A single phenylalanine gives this site its character: it sits in a helix of the target, and two helices of the binder close around it. The target is a DUF2314 domain-containing protein from Pirellulales, and the binder is a minibinder of 82 residues. Structures and binding changes alike come from a structure prediction model's judgement of the interface; nothing here has been tested in the lab.

Target sequence: MKPTALLSCLAIAFSVTGCKSNPETLVVGGYDEAEMASATDRAISEVDAFISDLISERSEHYAVKAPIEDGGVTEHFWLTGVSFSNNRFTGTIDNEPGIVSNVTMGQQYSLGKTEISDWMFIRDGKMHGNYTMRPLLATMPEAEANMYRQMFATP
Starting binder sequence: MARRLYAEILAEVRRIGAGRMSRRRKRRILIRLARFRMRRRGSSDDEIHVAVVLIRLATNEELEHLFNGVIEQVEREMEAEQ

Here is the predicted structure of the unmutated complex.
């Protein structure tokens, strides 16, 4: 019996040390914005395939990523419990706000299909979509980034 | 702030008993702990979302193993803070 990749990935979630005692130059800002925009473009270009899968209910854990604006600042939220009707997604905000104050976790939210910044679902133990995670891999240790790469269904 | 969340969780585990606690409740507790710990160490919302999805996907065997280990860790951390 081999431990599953899922258990290994969860070890990251429950690490208590949280210590980057390496003080200075570990992570300065974040991701490459051009790569992030390209990831969103890829997600939007495939959104009709996502909707087809969602309606057929062939996969698990459907989510869409919603950019939400508050006072000139934009924060992205994953919506879960997603449905699609009248050319709009509706779902439940599944992240705690860190910047905006006009929504709360657990709130329902709706947006048009081309207003999303990403989508995902799980099929056969692999994560489809979630293209906006790929630029974030450069902001984390390589061992951790490789764990996420092993989960992706596509590069 | 960790102390309040941990005390609340441990009180719930003590009240119900880990052997009688439903898997749905164990997942909820693990998700709360994951959100708290990952946010505190600076994980992105995307990393946290993936962790939550993985907890929801965990098999019954994986869930039980993870839950018992995490609760023991919470207990040790509460003891160490005294």
């Amino acid at each position: 019996m081999k431990p599953t990749a899922l258990l290994s990935c969860l070890a990251i979630a429950f690490s208590v040390t949280g210590c980057k005692s390496n003080p200075e130059t570990l992570v300065v800002g974040g991701y490459d914005e051009a790569e992030m925009a390209s990831a969103t473009d890829r997600a939007i270009s495939e959104v009709d395939a996502f909707i087809s899968d969602l309606i057929s209910e062939r996969s698990e854990h459907y989510a869409v990523k919603a950019p939400i604006e508050d006072g000139g600042v934009t924060e992205h939220f994953w919506l879960t419990g997603v449905s699609f009707s009248n050319n709009r997604f509706t779902g439940t905000i599944d992240n705690e706000p860190g910047i905006v104050s006009n929504v709360t976790m657990g709130q329902q939210y709706s947006l048009g299909k081309t207003e999303i910044s990403d989508w995902m679902f799980i099929r056969d133990g692999k994560m489809h979509g979630n293209y906006t995670m790929r630029p974030l891999l450069a902001t984390m240790p390589e061992a951790e980034a490789n764990m996420y790469r092993q989960m992706f269904a596509t590069p | 702030m960790a102390r309040r969340l941990y005390a609340e969780i441990l009180a719930e585990v003590r009240r119900i008993g880990a052997g009688r606690m439903s898997r749905r409740r164990k997942r909820r507790i693990l998700i709360r702990l994951a959100r708290f710990r990952m946010r505190r160490r600076g994980s992105s919302d995307d990393e946290i979302h993936v962790a939550v999805v993985l907890i929801r996907l965990a098999t019954n065997e994986e869930l039980e193993h993870l839950f018992n280990g995490v609760i023991e860790q919470v207990e040790r951390e509460m003891e160490a803070e005294q």

That phenylalanine is the target's Phe14. In the starting model, binder residues Leu30, Leu33 and Ala34 (helix 2), Ile55 (helix 3), and Leu66 and Val70 (helix 4) all pack against it. Around this greasy center lie charges. The binder's Arg35 and Arg56 pair with the target's Asp94, and the binder's Asp46 pairs with the target's Lys65. Helix 3 supplies much of the rest, running past the target's Trp78, Met120, Ile122 and Tyr148. Each step below makes one edit to the working design, which at first is the starting binder.

## Step 1: E47R

Q: Binder residue 47 is a glutamate in helix 3, near the target's Glu144. What happens when its charge is reversed?

A: Predicted binding is about the same, so the working design stays as it is. Glu47 packs on the target's Met140 and Tyr148, with a like charge nearby in Glu144. Arg47 forms a salt bridge with Glu144 and keeps Met140, but loses Tyr148. Perhaps the better charge match is offset by the lost packing.

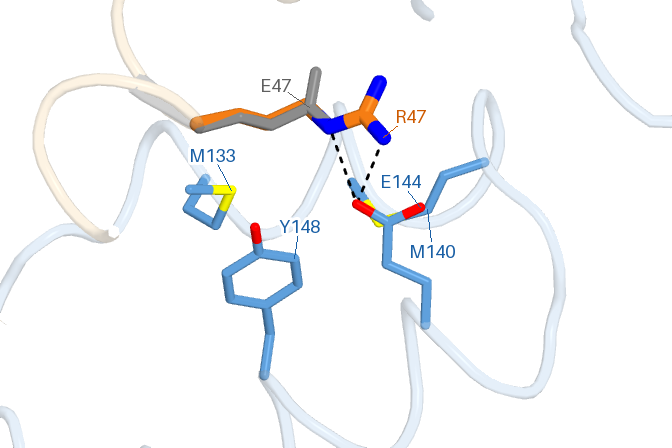
Close-up of E47R, with the old side chain in gray, the new one in orange, and the target's Met133, Met140, Glu144 and Tyr148 in blue. Each close-up shows one of several predicted models, with close polar atoms joined by dashes; the text goes by what most predictions agree on, which may be fewer bonds.

## Step 2: L54M

Q: Leu54 sits in helix 3 of the binder, facing a greasy part of the target. Does a methionine serve as well?

A: It does, but no better: the edit is predicted to leave affinity level, and it is not kept. Both side chains pack on the target's Leu6, Cys9, Leu10 and Met151. Leucine and methionine are both nonpolar and similar in size, which probably explains why the swap matters so little.

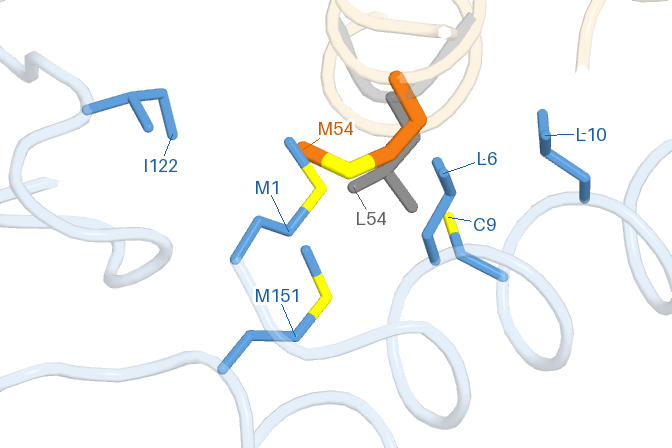
Close-up of L54M with the target's Met1, Leu6, Cys9, Leu10, Ile122 and Met151.

## Step 3: H65E

Q: Residue 65 is a histidine in helix 4 of the binder. What does a glutamate do there?

A: The edited binder is predicted to bind better, and H65E joins the working design. The contacts do not explain why. His65 has no lasting contact with the target, and Glu65 only grazes Leu7. Elsewhere, the binder's Leu54 gains the target's Met1 and its Leu66 gains Leu10, but both gains also appear with E47R, which brings no improvement.

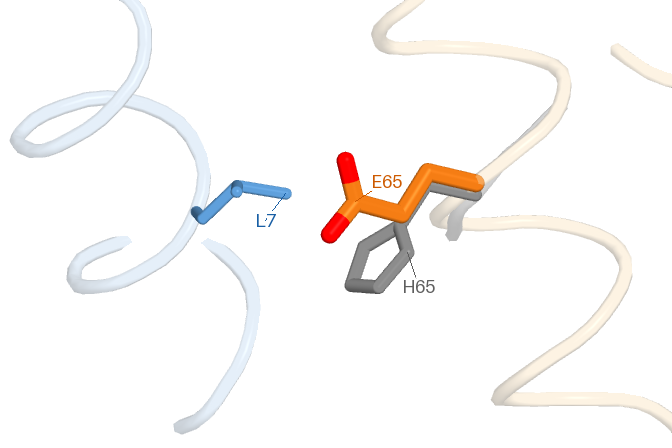
Close-up of H65E with the target's Leu7.

## Step 4: R56N

Q: Arg56 is a positively charged residue in helix 3 of the binder. Can the shorter, uncharged asparagine replace it?

A: This edit is expected to reduce affinity, and the working design keeps its arginine. Arg56 packs on the target's His61 and forms a salt bridge with Asp94. Asn56 still packs on His61, but the salt bridge is gone. Losing that charge pair is the likely cause, although the binder's Leu54 also loses its contact with Met1.

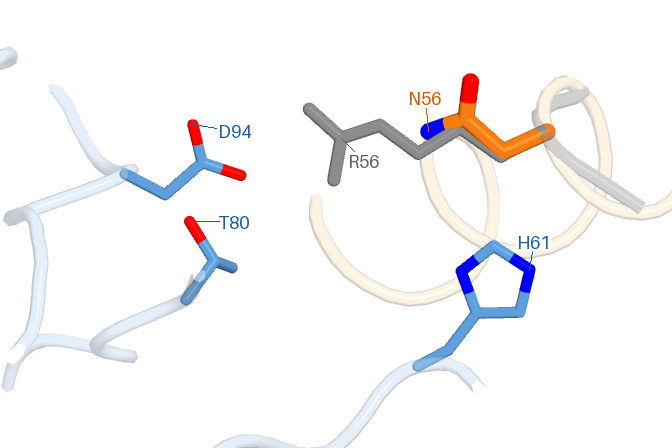
Close-up of R56N with the target's His61, Thr80 and Asp94.

## Step 5: R56F

Q: The same arginine is now replaced by phenylalanine, which is large and aromatic but uncharged. Does bulk make up for charge?

A: Predicted binding is much weaker, and the edit is dropped. As with asparagine, the packing on His61 survives while the salt bridge with Asp94 disappears. Phenylalanine is also nonpolar, so it probably suits a spot beside a charged aspartate even less. Nearby, the binder's Val50 loses Met151 and Leu54 loses Met1.

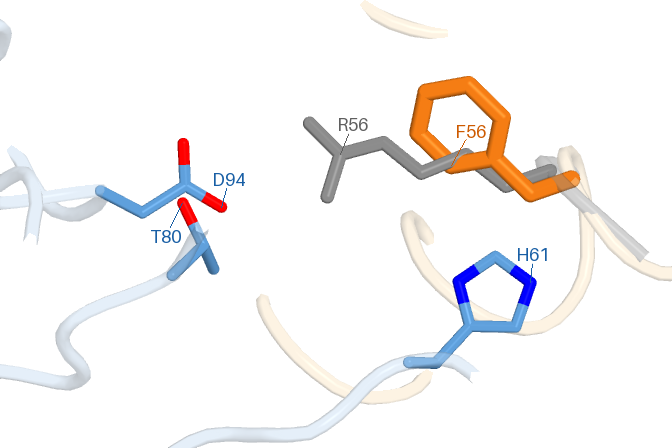
Close-up of R56F with the target's His61, Thr80 and Asp94.

## Step 6: Q73F

Q: Gln73 lies in helix 4 of the binder, close to the target's Phe14. What does an aromatic ring add?

A: Nothing that shows in the prediction: affinity is expected to hold steady, and the glutamine stays. Gln73 touches Phe14 and Val16 only lightly, whereas Phe73 packs on both more firmly. The extra greasy contact may simply add little where so many residues already cover Phe14.

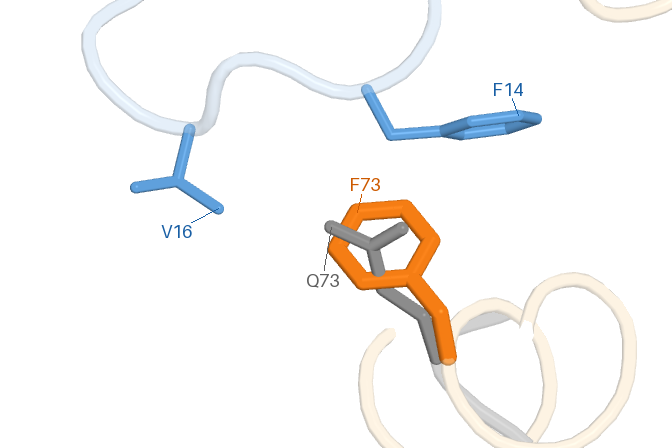
Close-up of Q73F with the target's Phe14 and Val16.

## Step 7: D45W

Q: Asp45 opens helix 3 of the binder, near the target's Glu75. Is a large, neutral tryptophan an improvement?

A: The tryptophan version is predicted to bind worse, so Asp45 remains. The aspartate packs on the target's Asn95 with the like charge of Glu75 close by. Trp45 removes that clash of charges and still packs on Asn95, so the local contacts do not account for the drop. The sheer size of the new side chain may be the problem.

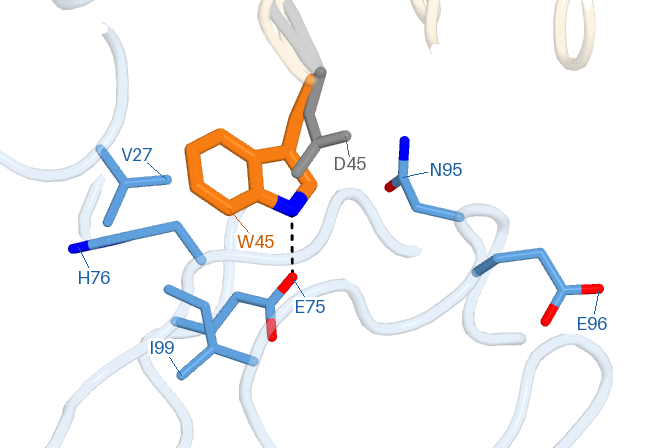
Close-up of D45W with the target's Val27, Glu75, His76, Asn95, Glu96 and Ile99.

## Step 8: D45E

Q: What if position 45 keeps its negative charge and only grows longer, from aspartate to glutamate?

A: Predicted binding barely moves, and the working design is unchanged. Glu45 still packs on Asn95 and adds a hydrogen bond to it. Against that, the binder's Glu47 loses Tyr148 and Leu54 loses Met1. These small shifts may cancel out, and a modest change in size appears easier to accept here than a tryptophan.

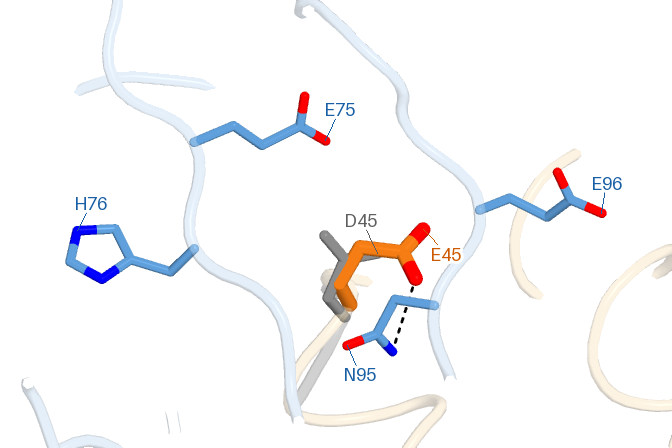
Close-up of D45E with the target's Glu75, His76, Asn95 and Glu96.

## Step 9: S43F

Q: Ser43 is a small polar residue in the loop between helices 2 and 3 of the binder. What does a phenylalanine do in its place?

A: Predicted binding is stronger, and S43F is carried forward alongside H65E. Ser43 has no lasting contact with the target, while Phe43 packs on Ile12 and Lys20. Covering Ile12 with a nonpolar ring is a plausible source of the gain. Other contacts shift too: the binder's Glu47 now forms a salt bridge with Lys20, and Arg41 hydrogen-bonds to the backbone of Gly18.

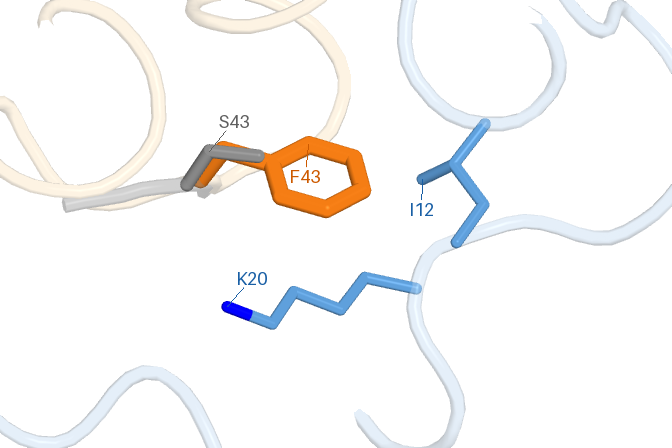
Close-up of S43F with the target's Ile12 and Lys20.

## Step 10: H49F

Q: His49 sits mid-interface in helix 3 of the binder, beside the target's Trp78. Is phenylalanine a better neighbor?

A: Yes, H49F is expected to enhance affinity, and it enters the working design. His49 packs on Trp78 alone. Phe49 keeps Trp78 and also reaches Ala63, Thr80, Asp94 and Met120. A less polar ring probably suits this largely nonpolar patch. Meanwhile, the binder's Arg39 exchanges packing on Glu96 for a salt bridge with it.

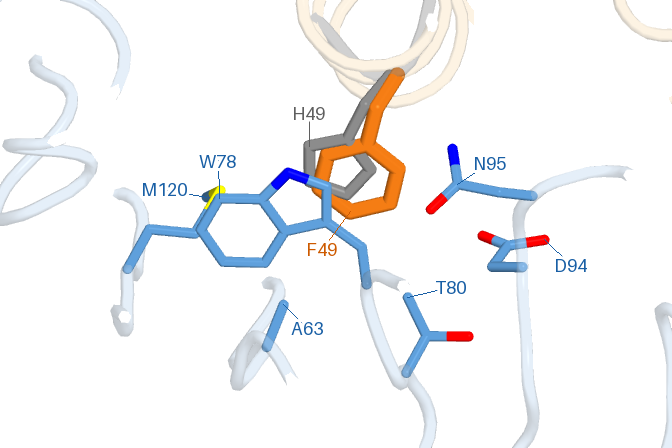
Close-up of H49F with the target's Ala63, Trp78, Thr80, Asp94, Asn95 and Met120.

## Step 11: E62W

Q: Glu62, at the helix 4 end of the binder's interface, is near the start of the target chain. Would tryptophan hold on better?

A: The prediction shows no real difference, and Glu62 is retained. The glutamate just brushes the target's Pro3 and Leu6, while Trp62 packs on Pro3 and Leu7. Yet the binder's Leu33 loses Phe14 and Leu54 loses Leu10, so what is gained at the edge may be paid for nearer the center.

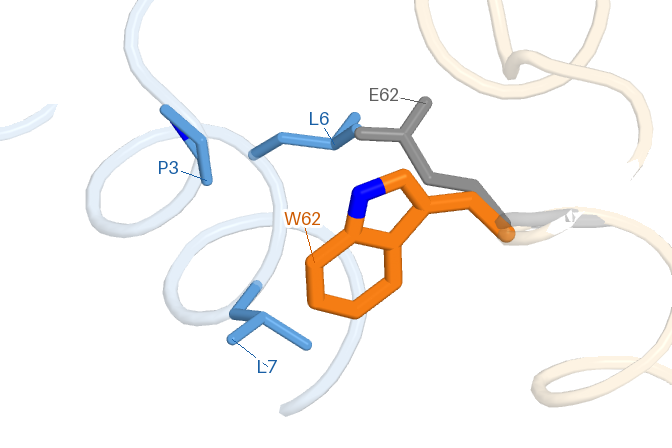
Close-up of E62W with the target's Pro3, Leu6 and Leu7.

## Step 12: V53Y

Q: Val53 is a compact residue in helix 3 of the binder. What follows when it becomes a much larger tyrosine?

A: The tyrosine version is predicted to bind far worse, and the edit is rejected. Its contact list does not show why, since it actually grows. Val53 packs on Met120 and Ile122; Tyr53 keeps both, adds His61 and Met127, and hydrogen-bonds to the backbone of His61. One likely reading is that the space is too tight for so large a side chain.

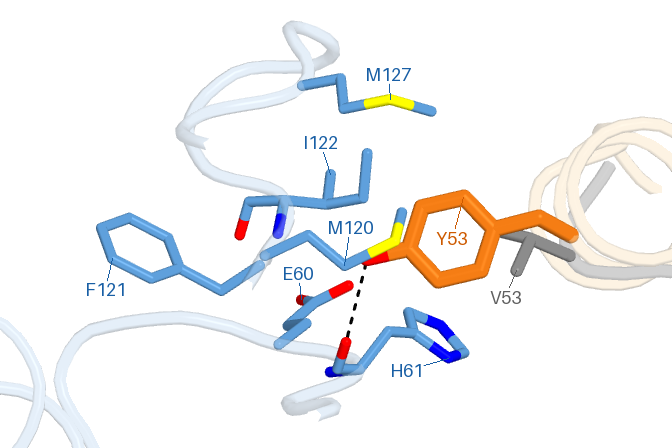
Close-up of V53Y with the target's Glu60, His61, Met120, Phe121, Ile122 and Met127.

## Step 13: L57A

Q: Leu57 is one turn further along helix 3 of the binder. How much is lost if it is cut back to alanine?

A: Very little: affinity is predicted to be about equal, and the leucine stays. Leu57 packs on the target's His61 and Ile122, and Ala57 keeps only His61. The binder's Arg39 also loses its salt bridge with Glu96. Since binding holds up anyway, the bulk of Leu57 probably contributes little.

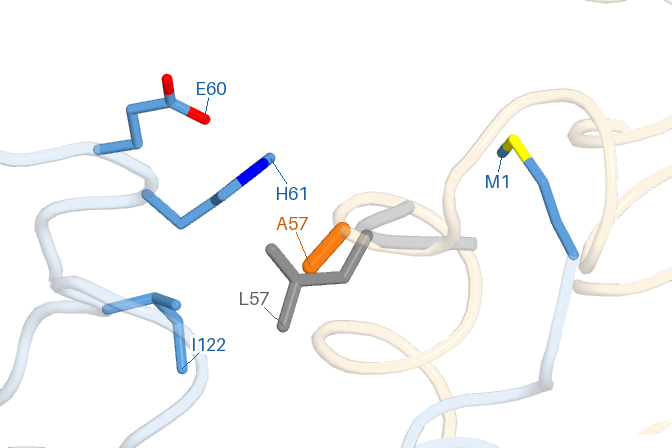
Close-up of L57A with the target's Met1, Glu60, His61 and Ile122.

## Step 14: M78E

Q: Met78 is near the end of helix 4 of the binder. Does a charged glutamate matter here?

A: Not noticeably; predicted binding stays level and the working design is kept. Neither side chain has a lasting contact with the target, which fits the lack of effect.

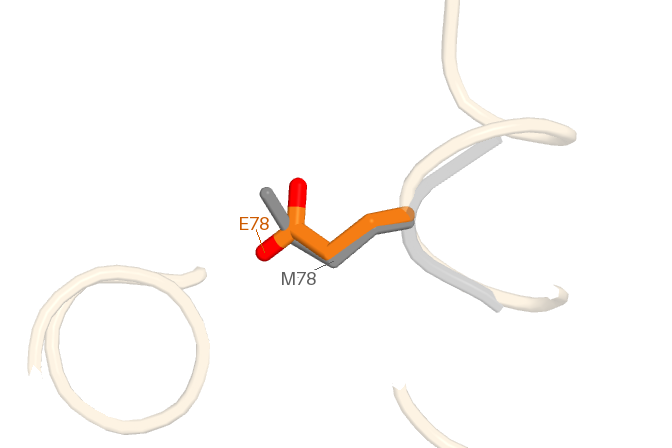
Close-up of M78E, where no target residue is close enough to be drawn.

## Step 15: L66V

Q: Leu66, in helix 4 of the binder, packs against the target's central phenylalanine. Is the smaller valine enough?

A: It seems so, as the model expects neither a gain nor a loss, and Leu66 is left in place. Both side chains pack on Phe14. Valine is still nonpolar, which may be what counts most at this position.

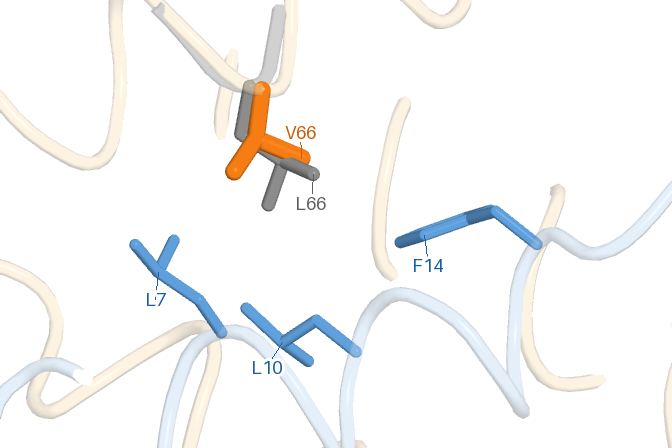
Close-up of L66V with the target's Leu7, Leu10 and Phe14.

## Step 16: V70A

Q: Val70 faces the same phenylalanine from helix 4. Can it shrink to alanine?

A: It can, with predicted affinity much as before, though the edit is not adopted. Ala70 still packs on Phe14. The binder's Leu66 trades Phe14 for Leu7, while Arg37 gains a hydrogen bond to the backbone of Ala13. With several residues sharing Phe14, trimming one of them may be easy to absorb.

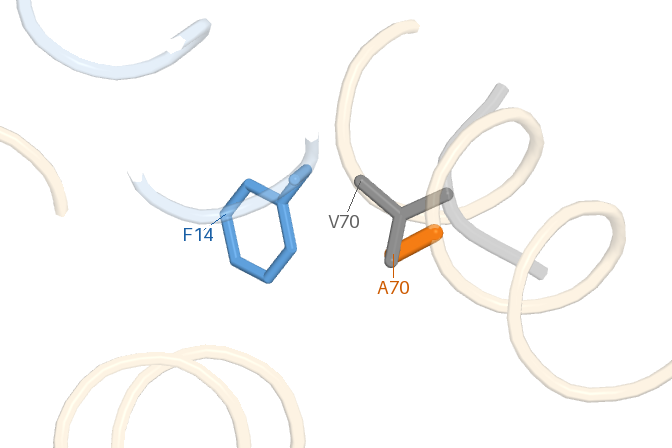
Close-up of V70A with the target's Phe14.

## The best design

The best design carries S43F/H49F/H65E, and its predicted binding is much stronger than that of the starting binder.

Final binder sequence: MARRLYAEILAEVRRIGAGRMSRRRKRRILIRLARFRMRRRGFSDDEIFVAVVLIRLATNEELEELFNGVIEQVEREMEAEQ

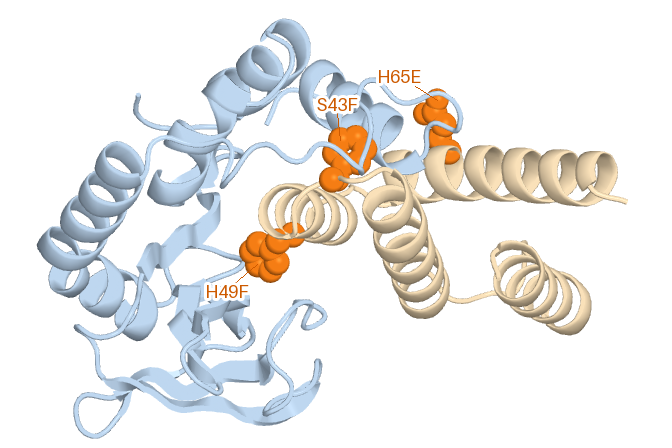
The whole final complex, with the target in pale blue, the binder in pale orange, and the side chains that differ from the start as orange spheres.

## What this target wants from a binder

The predictions favor a nonpolar cluster around the target's Phe14, built from binder positions 30, 33, 34, 55, 66 and 70. Positions 66 and 70 tolerate smaller nonpolar side chains, and more bulk at 73 brings no gain.

They also favor an arginine at 56, facing Asp94: both uncharged replacements are predicted to weaken binding, phenylalanine most of all. Arg35 pairs with the same aspartate, and Asp46 with Lys65, but neither is tested here.

Aromatic rings look useful at 43, over Ile12 and Lys20, and at 49, against Trp78 and its neighbors. They are not useful everywhere. Position 53 is best kept compact, and tryptophan at 45 is expected to cost affinity where glutamate does not. More contacts, then, do not guarantee better predicted binding.

Position 47 accepts either charge in the starting binder; in the final model its glutamate pairs with Lys20. Position 54 suits leucine or methionine, and 57 can be small. Glutamate at 65 is predicted to help, for reasons the contacts leave open, while 62 and 78 appear to matter little.